# Mutational analysis of an antibody Fv against an HTH cro/C1-type protein

The target was an HTH cro/C1-type domain-containing protein from Eubacteriales.

Target sequence: MNDKIFGEYLRSLRKSQNPPMTQEQLAKAIGRSKMTVSQFEKGKNAPPQGELLEKIISTLTLTTEQENRLRFLSSESRRTVPCDIEDYFFENPSICKAIRAAQASSANDAFWNELSGRLKKNNDQED

Starting Fv, numbered sequentially along each chain: VH: DVQLKQSGPGLVQPSQSLSITCTVSGFSQTDYSDHWVRQSPGKGLEWLGVIWSDGSTDYNAAFISRLTISKDNSKSQVFFKMNSLQANDTGIYYCGREEDDDFLAYWGQGTSVTVSS VL: DIQMTQTTSSLSASLGDRVTISCRASQDIDGNVNWYQQKPDGTVKLLIYYTNKLQSGVPSRFSGSGSGTDYSLTISNLEQEDIATYFCQQYYDYPLTFGGGTKLEIK

Here is the predicted structure of the unmutated complex.
Amino acid sequence: MNDKIFGEYLRSLRKSQNPPMTQEQLAKAIGRSKMTVSQFEKGKNAPPQGELLEKIISTLTLTTEQENRLRFLSSESRRTVPCDIEDYFFENPSICKAIRAAQASSANDAFWNELSGRLKKNNDQED
Amino acid sequence: DVQLKQSGPGLVQPSQSLSITCTVSGFSQTDYSDHWVRQSPGKGLEWLGVIWSDGSTDYNAAFISRLTISKDNSKSQVFFKMNSLQANDTGIYYCGREEDDDFLAYWGQGTSVTVSS
Amino acid sequence: DIQMTQTTSSLSASLGDRVTISCRASQDIDGNVNWYQQKPDGTVKLLIYYTNKLQSGVPSRFSGSGSGTDYSLTISNLEQEDIATYFCQQYYDYPLTFGGGTKLEIK
């Protein structure tokens, strides 16, 4: 179950803080019990999502890649859209049109990596 | 280093209450949770309950009706009270400190409790 | 509740021996097992956490292993100070539960 993969990654990120963060400290910062954090990390509960997940992310000092990895693992386990892009996704209906077209043409992950790289390059140049 | 020191009476009359104080010292600046465990001749080690860093508690269902755990963070003290003691409550009572991940990294020296009629 | 079983209640060995103490959980606990040492004077200390992680200050002759329901503690090069009772404890779910203990004696 992907709940364990999320949980193991969360534990590793928490312990990699400087100084390392305990389950109690994380629980206090997000307004939950220590048992709730322990259950997420053990994969006994479905991963946090929405505001709770974003509060976890803002409490930890993470790179953008680590933040997006947590969001992906939570969304993958729950079969949902990552909450940081949810509004953007629904406010732009043409996203689904593009995804359906890509699916119909059997576009693979390499296609999406190339596209994201192109968009990142354009974004860096608009400064 | 974290140290846990326990105080409390060793001899208790049947039906009376047991009170133990666990005083904690150390270098850590993090909030902690503290557990209570007893050892009896007939049942070995039994987990009794925990007080979390925020002051909330969870108890073993077998003891919940007569057990109270509380604390005073300003004095670094955790208090254990169990009511209605009987002969089968005789044993050694320990406080244990969890640093992280649900394991008891540090233990008090134990309080030997005898319940005699 | 998760039951932890140590079928060997006592064990005799010679100095320098390698001994293995077994512990079985009533269900899969995903490596969430600790090992504690209780000295004859009643003092208790953590030896091993999460199956095989050595607690700070514990000699490297102590090691742990296992998975699923079956776990063990191994002591290599047995020393006089290792006279104690050894307990496994699961922390997969509450209530926390302990094995019955294995008393180690040196011949």
């Amino acid at each position: 179950m992907n709940d364990k993969i999320f949980g193991e990654y969360l534990r590793s990120l928490r312990k990699s803080q400087n100084p390392p963060m305990t389950q109690e400290q994380l629980a206090k910062a997000i307004g939950r019990s220590k048992m709730t954090v322990s259950q997420f990390e053990k994969g006994k509960n479905a991963p946090p999502q929405g505001e709770l997940l974003e509060k976890i992310i803002s409490t930890l000092t993470l790179t953008t890649e680590q933040e997006n990895r947590l969001r992906f693992l939570s969304s993958e386990s729950r079969r949902t859209v990552p909450c940081d892009i949810e509004d953007y996704f629904f406010e732009n209906p043409s996203i689904c049109k593009a995804i359906r077209a890509a699916q119909a043409s059997s576009a693979n992950d390499a296609f999406w990596n190339e596209l994201s790289g192109r968009l990142k390059k354009n974004n860096d140049q608009e400064d | 280093d974290v140290q846990l020191k326990q105080s409390g009476p060793g001899l208790v009359q049947p039906s009376q209450s047991l009170s133990i104080t666990c005083t904690v010292s150390g270098f850590s600046q993090t909030d902690y949770s503290d557990h209570w465990v007893r050892q009896s001749p007939g049942k070995g080690l039994e987990w009794l309950g925990v007080i979390w860093s925020d002051g909330s508690t969870d108890y073993n269902a077998a003891f919940i009706s007569r057990l109270t755990i509380s604390k005073d963070n300003s004095k670094s003290q955790v208090f254990f009270k169990m009511n209605s003691l009987q002969a089968n409550d005789t044993g050694i009572y320990y406080c244990g400190r969890e640093e992280d991940d649900d394991f008891l990294a540090y233990w008090g020296q134990g309080t030997s409790v005898t319940v005699s009629s | 509740d998760i039951q932890m079983t140590q079928t060997t209640s006592s064990l005799s060995a010679s100095l320098g021996d390698r001994v293995t103490i077994s512990c079985r959980a009533s269900q899969d606990i995903d490596g969430n097992v600790n090992w504690y040492q209780q000295k004859p004077d009643g003092t208790v200390k953590l030896l091993i956490y999460y199956t095989n992680k050595l607690q700070s200050g514990v000699p490297s002759r102590f090691s742990g292993s296992g998975s699923g329901t079956d776990y063990s503690l191994t002591i290599s090069n047995l020393e006089q100070e290792d006279i104690a009772t050894y307990f496994c404890q699961q922390y997969y779910d509450y209530p926390l539960t302990f094995g019955g203990g294995t008393k180690l004696e040196i011949k």

All structures, and every gain, loss or lack of change described here, were computed rather than measured.

Trial 1. Mutating VL tyrosine 91 to valine and VL tyrosine 92 to phenylalanine was predicted to improve binding. Val91 gave up packing against target Lys42 but kept the backbone hydrogen bond to it. Phe92 lay against Lys42 as well as target Lys44, and VL Asn32 also met Lys42. The pair may have fitted better around the lysines' aliphatic stems, and both mutations entered the baseline.

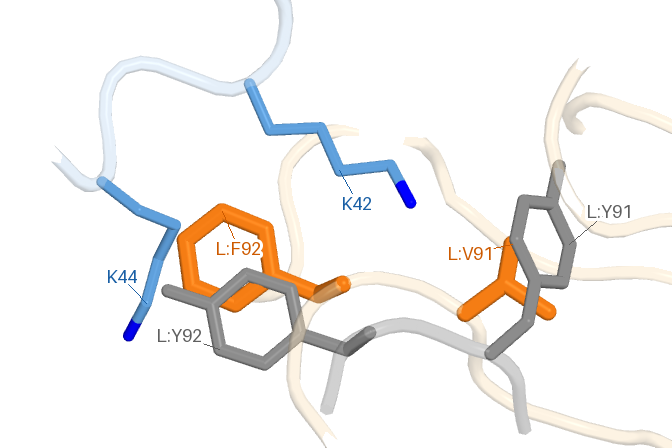
VL tyrosine 91 to valine and tyrosine 92 to phenylalanine, with old side chains gray, new ones orange and target Lys42 and Lys44 blue. Each close-up shows one of several predicted models, with close polar atoms joined by dashes; the description keeps to bonds found in a majority of the models.

Trial 2. For VH threonine 30 to valine, VL phenylalanine 92 to histidine and VL tyrosine 94 to histidine, the predicted effect was negative. VH position 30 made no consistent contact either way. His92 gained a backbone hydrogen bond to target Lys44 but left Lys42, while His94 stayed against target Met35. VH Asp102 lost its hydrogen bond to target Ser38. The smaller, polar rings perhaps covered this surface less well, and the baseline stood.

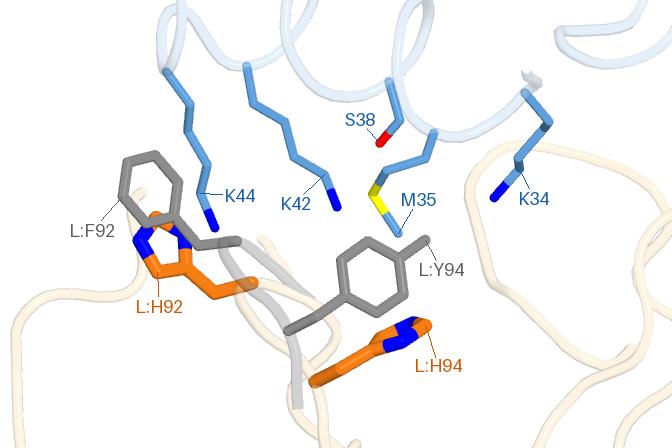
VL phenylalanine 92 and tyrosine 94 to histidine, with target Met35, Ser38, Lys42 and Lys44.

Trial 3. VH aspartate 58 to alanine, VH aspartate 100 to tyrosine and VL tyrosine 50 to phenylalanine were together computed to be highly unfavorable and were discarded. No reliable binding mode emerged. Asp58 had rested against target Met35 and Tyr50 had grazed target Arg11, whereas Asp100 had formed salt bridges with target Arg14 and Lys15, making its lost charge the likeliest cause.

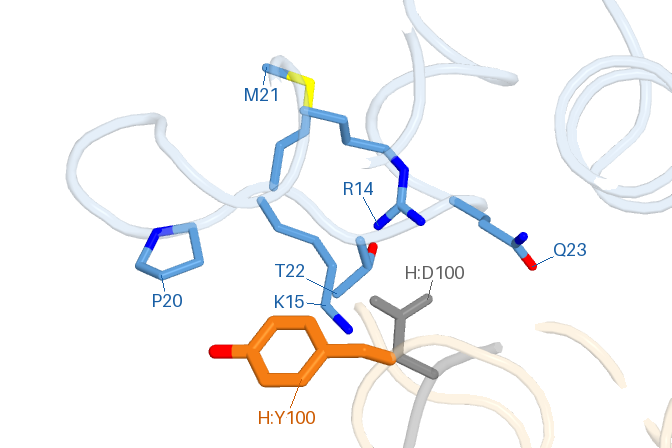
VH aspartate 100 to tyrosine, with target Arg14, Lys15, Thr22 and Gln23.

Trial 4. A variant with VH glutamate 99 to aspartate, aspartate 101 to glutamate and aspartate 102 to isoleucine greatly underperformed in silico and was dropped. It could not be placed with confidence. Glu99 had been peripheral, but Asp101 had paired with target Arg11, Arg14 and Lys15, and Asp102 with target Lys34 and Lys42. Lengthening one acid and removing the next plausibly disrupted this CDR-H3 network.

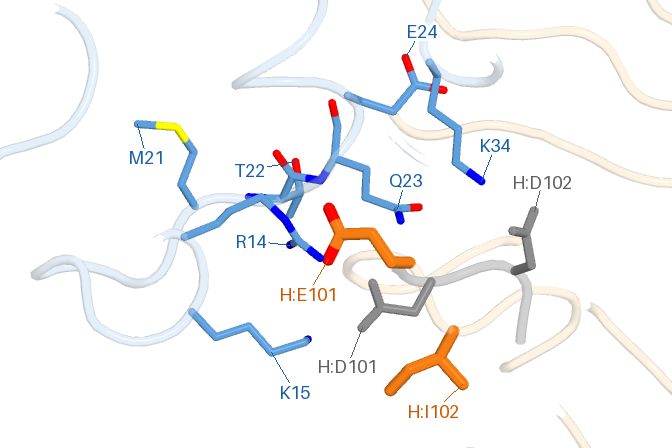
VH aspartate 101 to glutamate and aspartate 102 to isoleucine, laid onto the baseline pose, with target Arg14, Lys15 and Lys34.

Trial 5. The predicted effect of VH phenylalanine 103 to isoleucine with VL aspartate 30 to serine was strongly positive. Asp30 had formed a salt bridge with target Lys4 but also sat near the like charge of target Glu8. Ser30 still lay against Lys4, probably with that repulsion relieved. VH position 103 had no persistent target contact before or after, although an indirect contribution remained possible. Both mutations were carried forward.

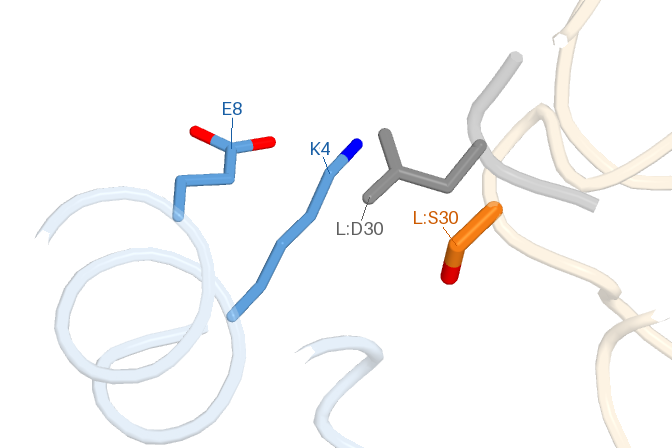
VL aspartate 30 to serine, with target Lys4 and Glu8.

Trial 6. With VH tryptophan 52 to aspartate, VH serine 56 to aspartate and VL aspartate 93 to serine, the design outperformed the baseline in silico and replaced it. Trp52 had covered target Glu24, Lys34 and Met35. Asp52 kept the Met35 contact, hydrogen-bonded to the Lys34 backbone and, like Asp56, reached target Ser33. VH Asp31 gained a salt bridge to target Lys28, VH Ser33 a hydrogen bond to Glu24, and VH Val50 contact with Met35. This closer VH fit apparently outweighed placing Asp52 near Glu24 and losing VL contacts, including the salt bridge from Asp93 to target Lys44.

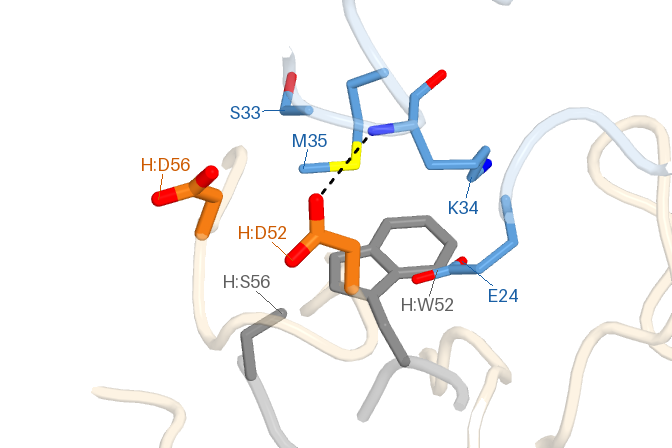
VH tryptophan 52 and serine 56 to aspartate, with target Glu24, Ser33, Lys34 and Met35.

Trial 7. VH serine 33 to lysine plus VH aspartate 102 to tyrosine was predicted to impair binding severely. The hydrogen bond from Ser33 to target Glu24 disappeared, as did the salt bridges from Asp102. The Fv adopted another pose, with Tyr102 against target Lys15 and Lys33 near the like charge of target Lys42. A less acidic surface probably suited this basic site poorly, and neither mutation was kept.

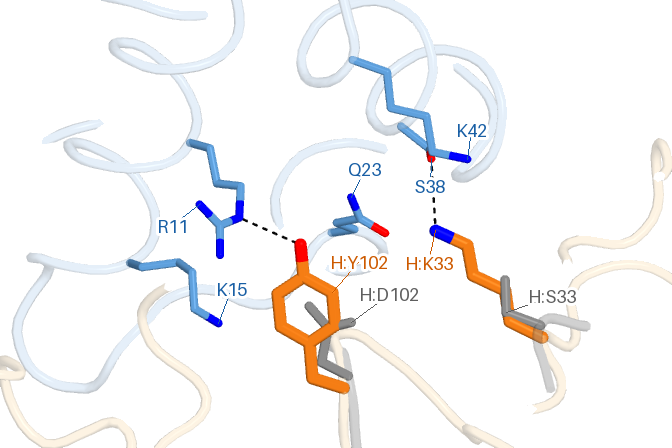
VH serine 33 to lysine and aspartate 102 to tyrosine, with the baseline laid onto the variant's pose near target Lys15, Ser38 and Lys42.

Trial 8. Combining VH aspartate 54 to tyrosine with VL valine 91 to glutamate was computed to be unfavorable, leaving the baseline unchanged. Tyr54 replaced a salt bridge to target Lys28 with packing, while Glu91 added one to target Lys42. VL Tyr94 lost contact with target Ser38. The new ion pair seemingly did not repay these losses.

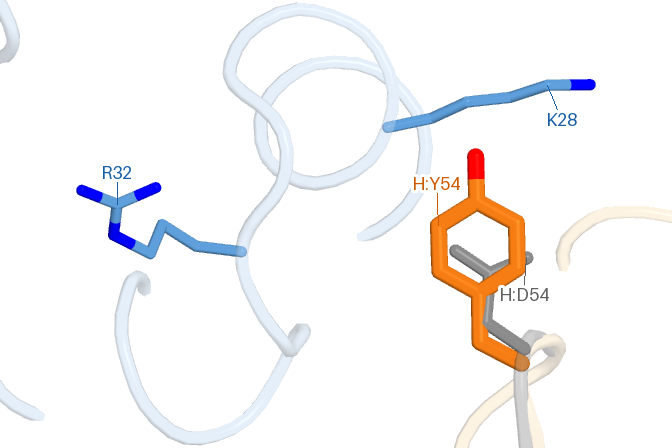
VH aspartate 54 to tyrosine, with target Lys28 and Arg32.

Trial 9. VH tyrosine 32 to arginine and VH aspartate 52 to methionine had a negative predicted effect and were not retained. Arg32, like the tyrosine, only skimmed the target. Met52 leaned on target Lys34 but lacked the aspartate's hydrogen bond to its backbone, and VH Asp31 and Val50 lost their respective links to target Lys28 and Met35. This resembled the earlier tryptophan arrangement, suggesting that a short polar residue fitted position 52 better.

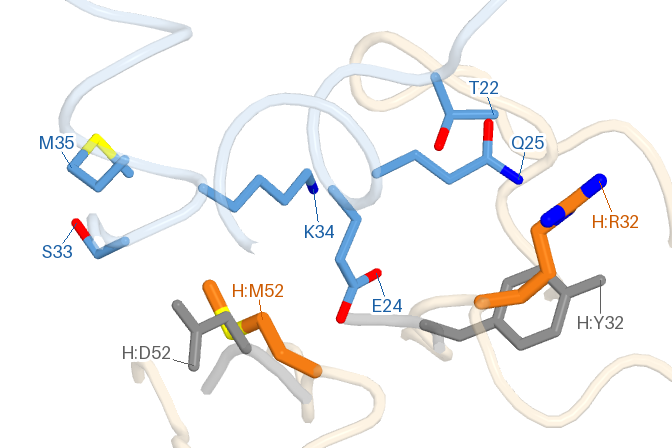
VH tyrosine 32 to arginine and aspartate 52 to methionine, with target Glu24, Lys34 and Met35.

Trial 10. The pairing of VH serine 33 to arginine and VH aspartate 100 to phenylalanine underperformed by a wide margin in silico and was set aside. In an altered pose, Arg33 lay near target Arg11, without the serine's bond to target Glu24. Phe100 retained contact with target Thr22 but could not form salt bridges to target Arg14 and Lys15. Poorer charge complementarity was again a likely explanation.

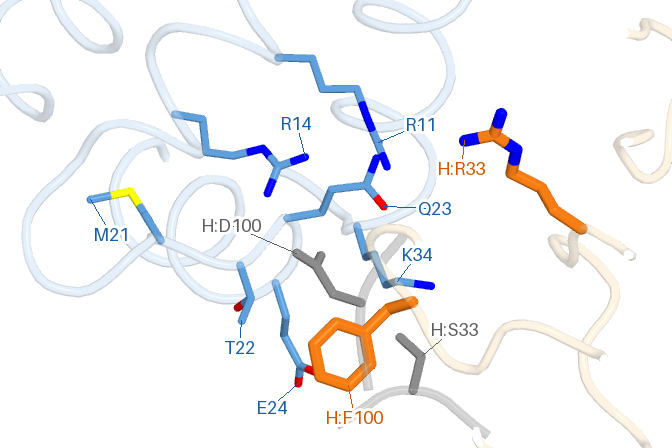
VH serine 33 to arginine and aspartate 100 to phenylalanine, with target Arg11, Arg14, Thr22 and Glu24.

Trial 11. For VL phenylalanine 92 to serine with VL tyrosine 94 to histidine, the predicted effect was strongly negative. Phe92 had lain across target Lys42 and Lys44, while Tyr94 had hydrogen-bonded to target Lys34 and nestled against Met35, Ser38 and Gln39. Both replacements made only glancing contact, and VH Asp102 lost its bond to Ser38. Reduced CDR-L3 packing was the probable cause, and the baseline was kept.

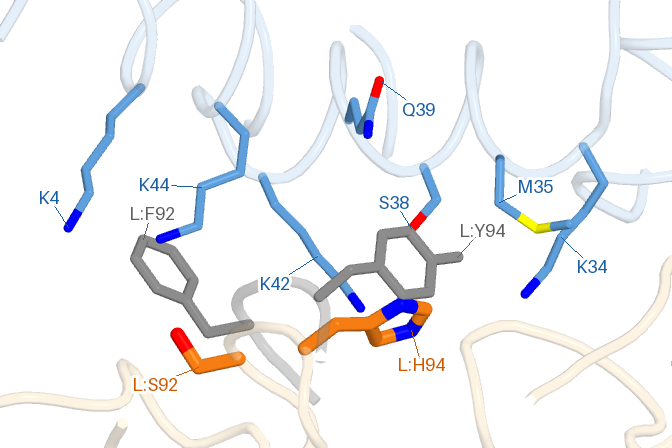
VL phenylalanine 92 to serine and tyrosine 94 to histidine, with target Met35, Ser38, Lys42 and Lys44.

Trial 12. VH aspartate 54 to threonine with VL serine 93 to leucine was computed to be roughly neutral and was not adopted. Thr54 forfeited the salt bridge to target Lys28, whereas Leu93 settled against target Lys44, which the serine had hardly reached. The changes may have offset each other, or each may have mattered little.

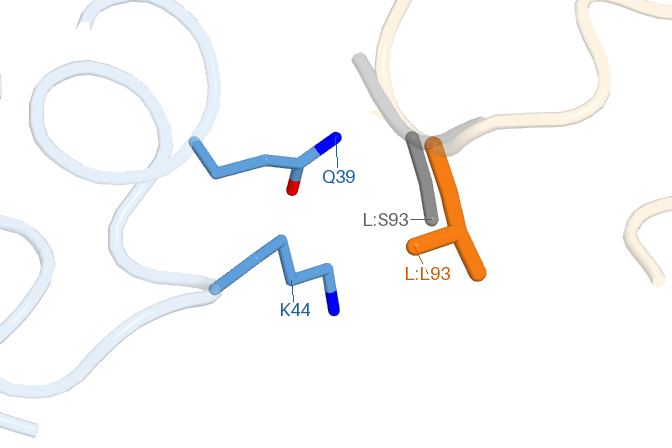
VL serine 93 to leucine, with target Gln39 and Lys44.

Trial 13. Mutating VH aspartate 58 to threonine and VL tyrosine 94 to glutamate was predicted to impair binding greatly, so the baseline remained. Both positions largely withdrew from target Met35, and VH Val50 lost its packing there too. The hydrogen bonds from Tyr94 and VH Asp52 to target Lys34 also vanished. Despite the site's basic character, a carboxylate appeared to be a poor substitute for a ring beside methionine.

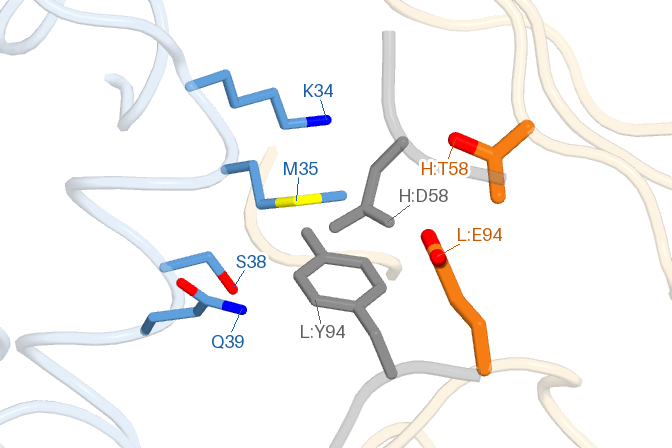
VH aspartate 58 to threonine and VL tyrosine 94 to glutamate, with target Lys34, Met35, Ser38 and Gln39.

Trial 14. VH serine 33 to histidine and VL tyrosine 94 to phenylalanine were jointly computed to be very unfavorable and were discarded. The Fv sat differently, with Phe94 against target Arg11 rather than Met35, and His33 lacking the serine's bond to target Glu24. Either added bulk at position 33 or loss of the tyrosine hydroxyl could have caused the shift.

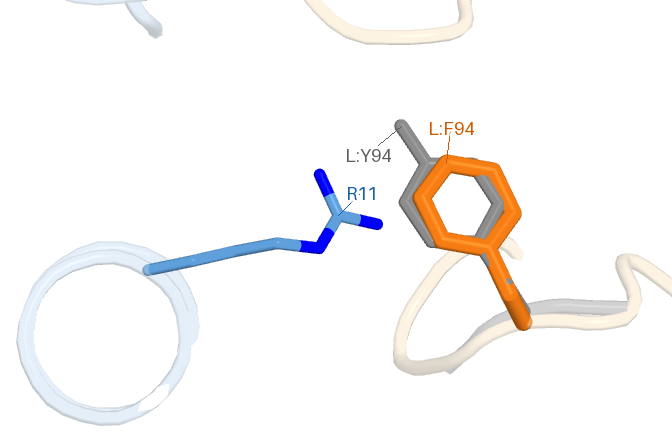
VL tyrosine 94 to phenylalanine, with the baseline laid onto the variant's pose near target Arg11.

Trial 15. A variant with VH threonine 57 to methionine and VL phenylalanine 92 to aspartate about matched the baseline in silico and did not replace it. Position 57 remained at the fringe of target Met35. Asp92 exchanged packing against target Lys42 and Lys44 for a salt bridge to Lys44, suggesting that charge pairing could stand in for the ring.

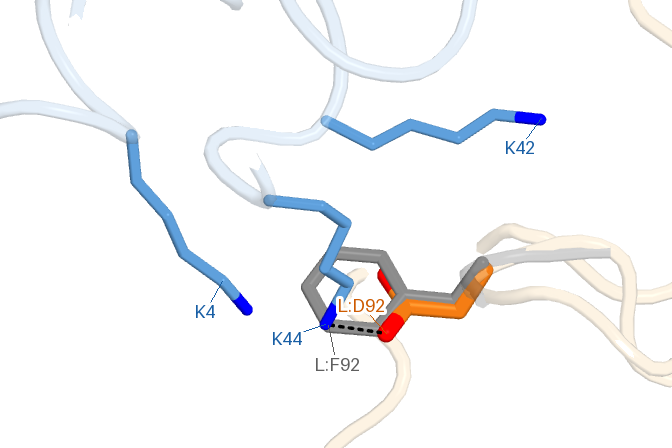
VL phenylalanine 92 to aspartate, with target Lys4, Lys42 and Lys44.

Trial 16. VH aspartate 56 to tyrosine with VL tyrosine 50 to arginine had a large negative predicted effect and was rejected. In a different pose, VH position 56 moved from target Ser33 to Lys42 and Lys44, and VL position 50 from target Arg11 to Pro20 and Thr22. Repulsion between Arg50 and Arg11, or the bulk of Tyr56, may have disfavored the original orientation.

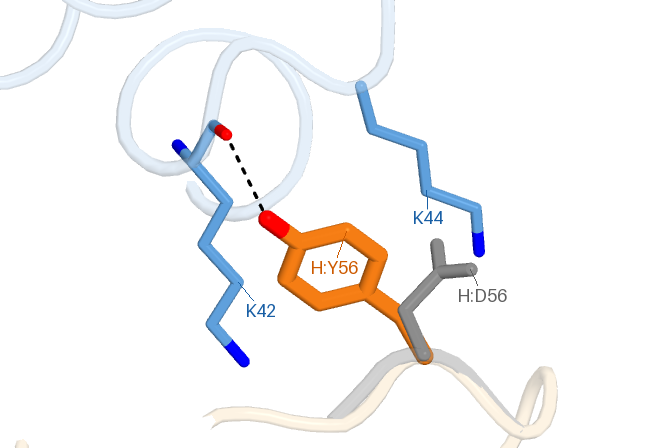
VH aspartate 56 to tyrosine, with the baseline laid onto the variant's pose near target Lys42 and Lys44.

The best design was that of trial 6, which far outperformed the starting Fv in silico and had a confidently modelled interface. It carried VH Asp52, Asp56 and Ile103 with VL Ser30, Val91, Phe92 and Ser93.

Final sequence: VH: DVQLKQSGPGLVQPSQSLSITCTVSGFSQTDYSDHWVRQSPGKGLEWLGVIDSDGDTDYNAAFISRLTISKDNSKSQVFFKMNSLQANDTGIYYCGREEDDDILAYWGQGTSVTVSS VL: DIQMTQTTSSLSASLGDRVTISCRASQDISGNVNWYQQKPDGTVKLLIYYTNKLQSGVPSRFSGSGSGTDYSLTISNLEQEDIATYFCQQVFSYPLTFGGGTKLEIK

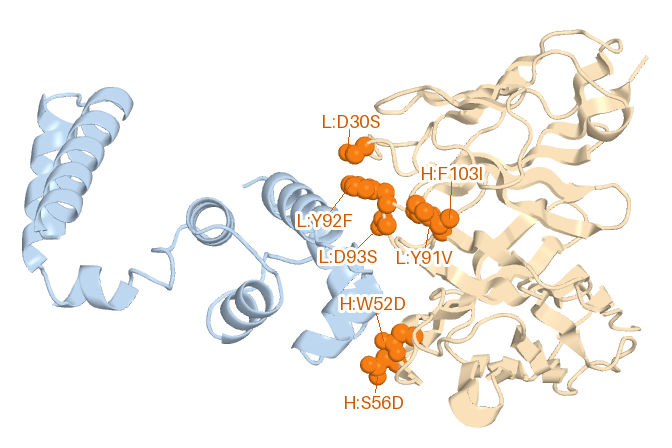
The final complex, with the target pale blue, the binder pale orange and side chains differing from the start as orange spheres.

Overall, the predictions favored short acidic side chains facing the target's basic residues, although mutations were always combined and individual roles were inferred. VH Asp100 and Asp101 engaged target Arg14 and Lys15, VH Glu98 and Asp102 engaged target Lys34, and Asp102 also reached target Lys42. Small polar residues were preferred near target Glu24 and Lys34, namely serine at VH 33 and aspartate at VH 52. Tyrosine was favored at VL 94 against target Met35, and neutral serine at VL 30 near target Glu8. VL 92 accepted phenylalanine or aspartate beside target Lys44, and VH 54, VH 57 and VL 93 showed some latitude. The predictions argued against replacing the CDR-H3 aspartates with hydrophobic residues, enlarging VH 33 or 52, adding positive charge near the target's arginines and lysines, or giving up VL Tyr94.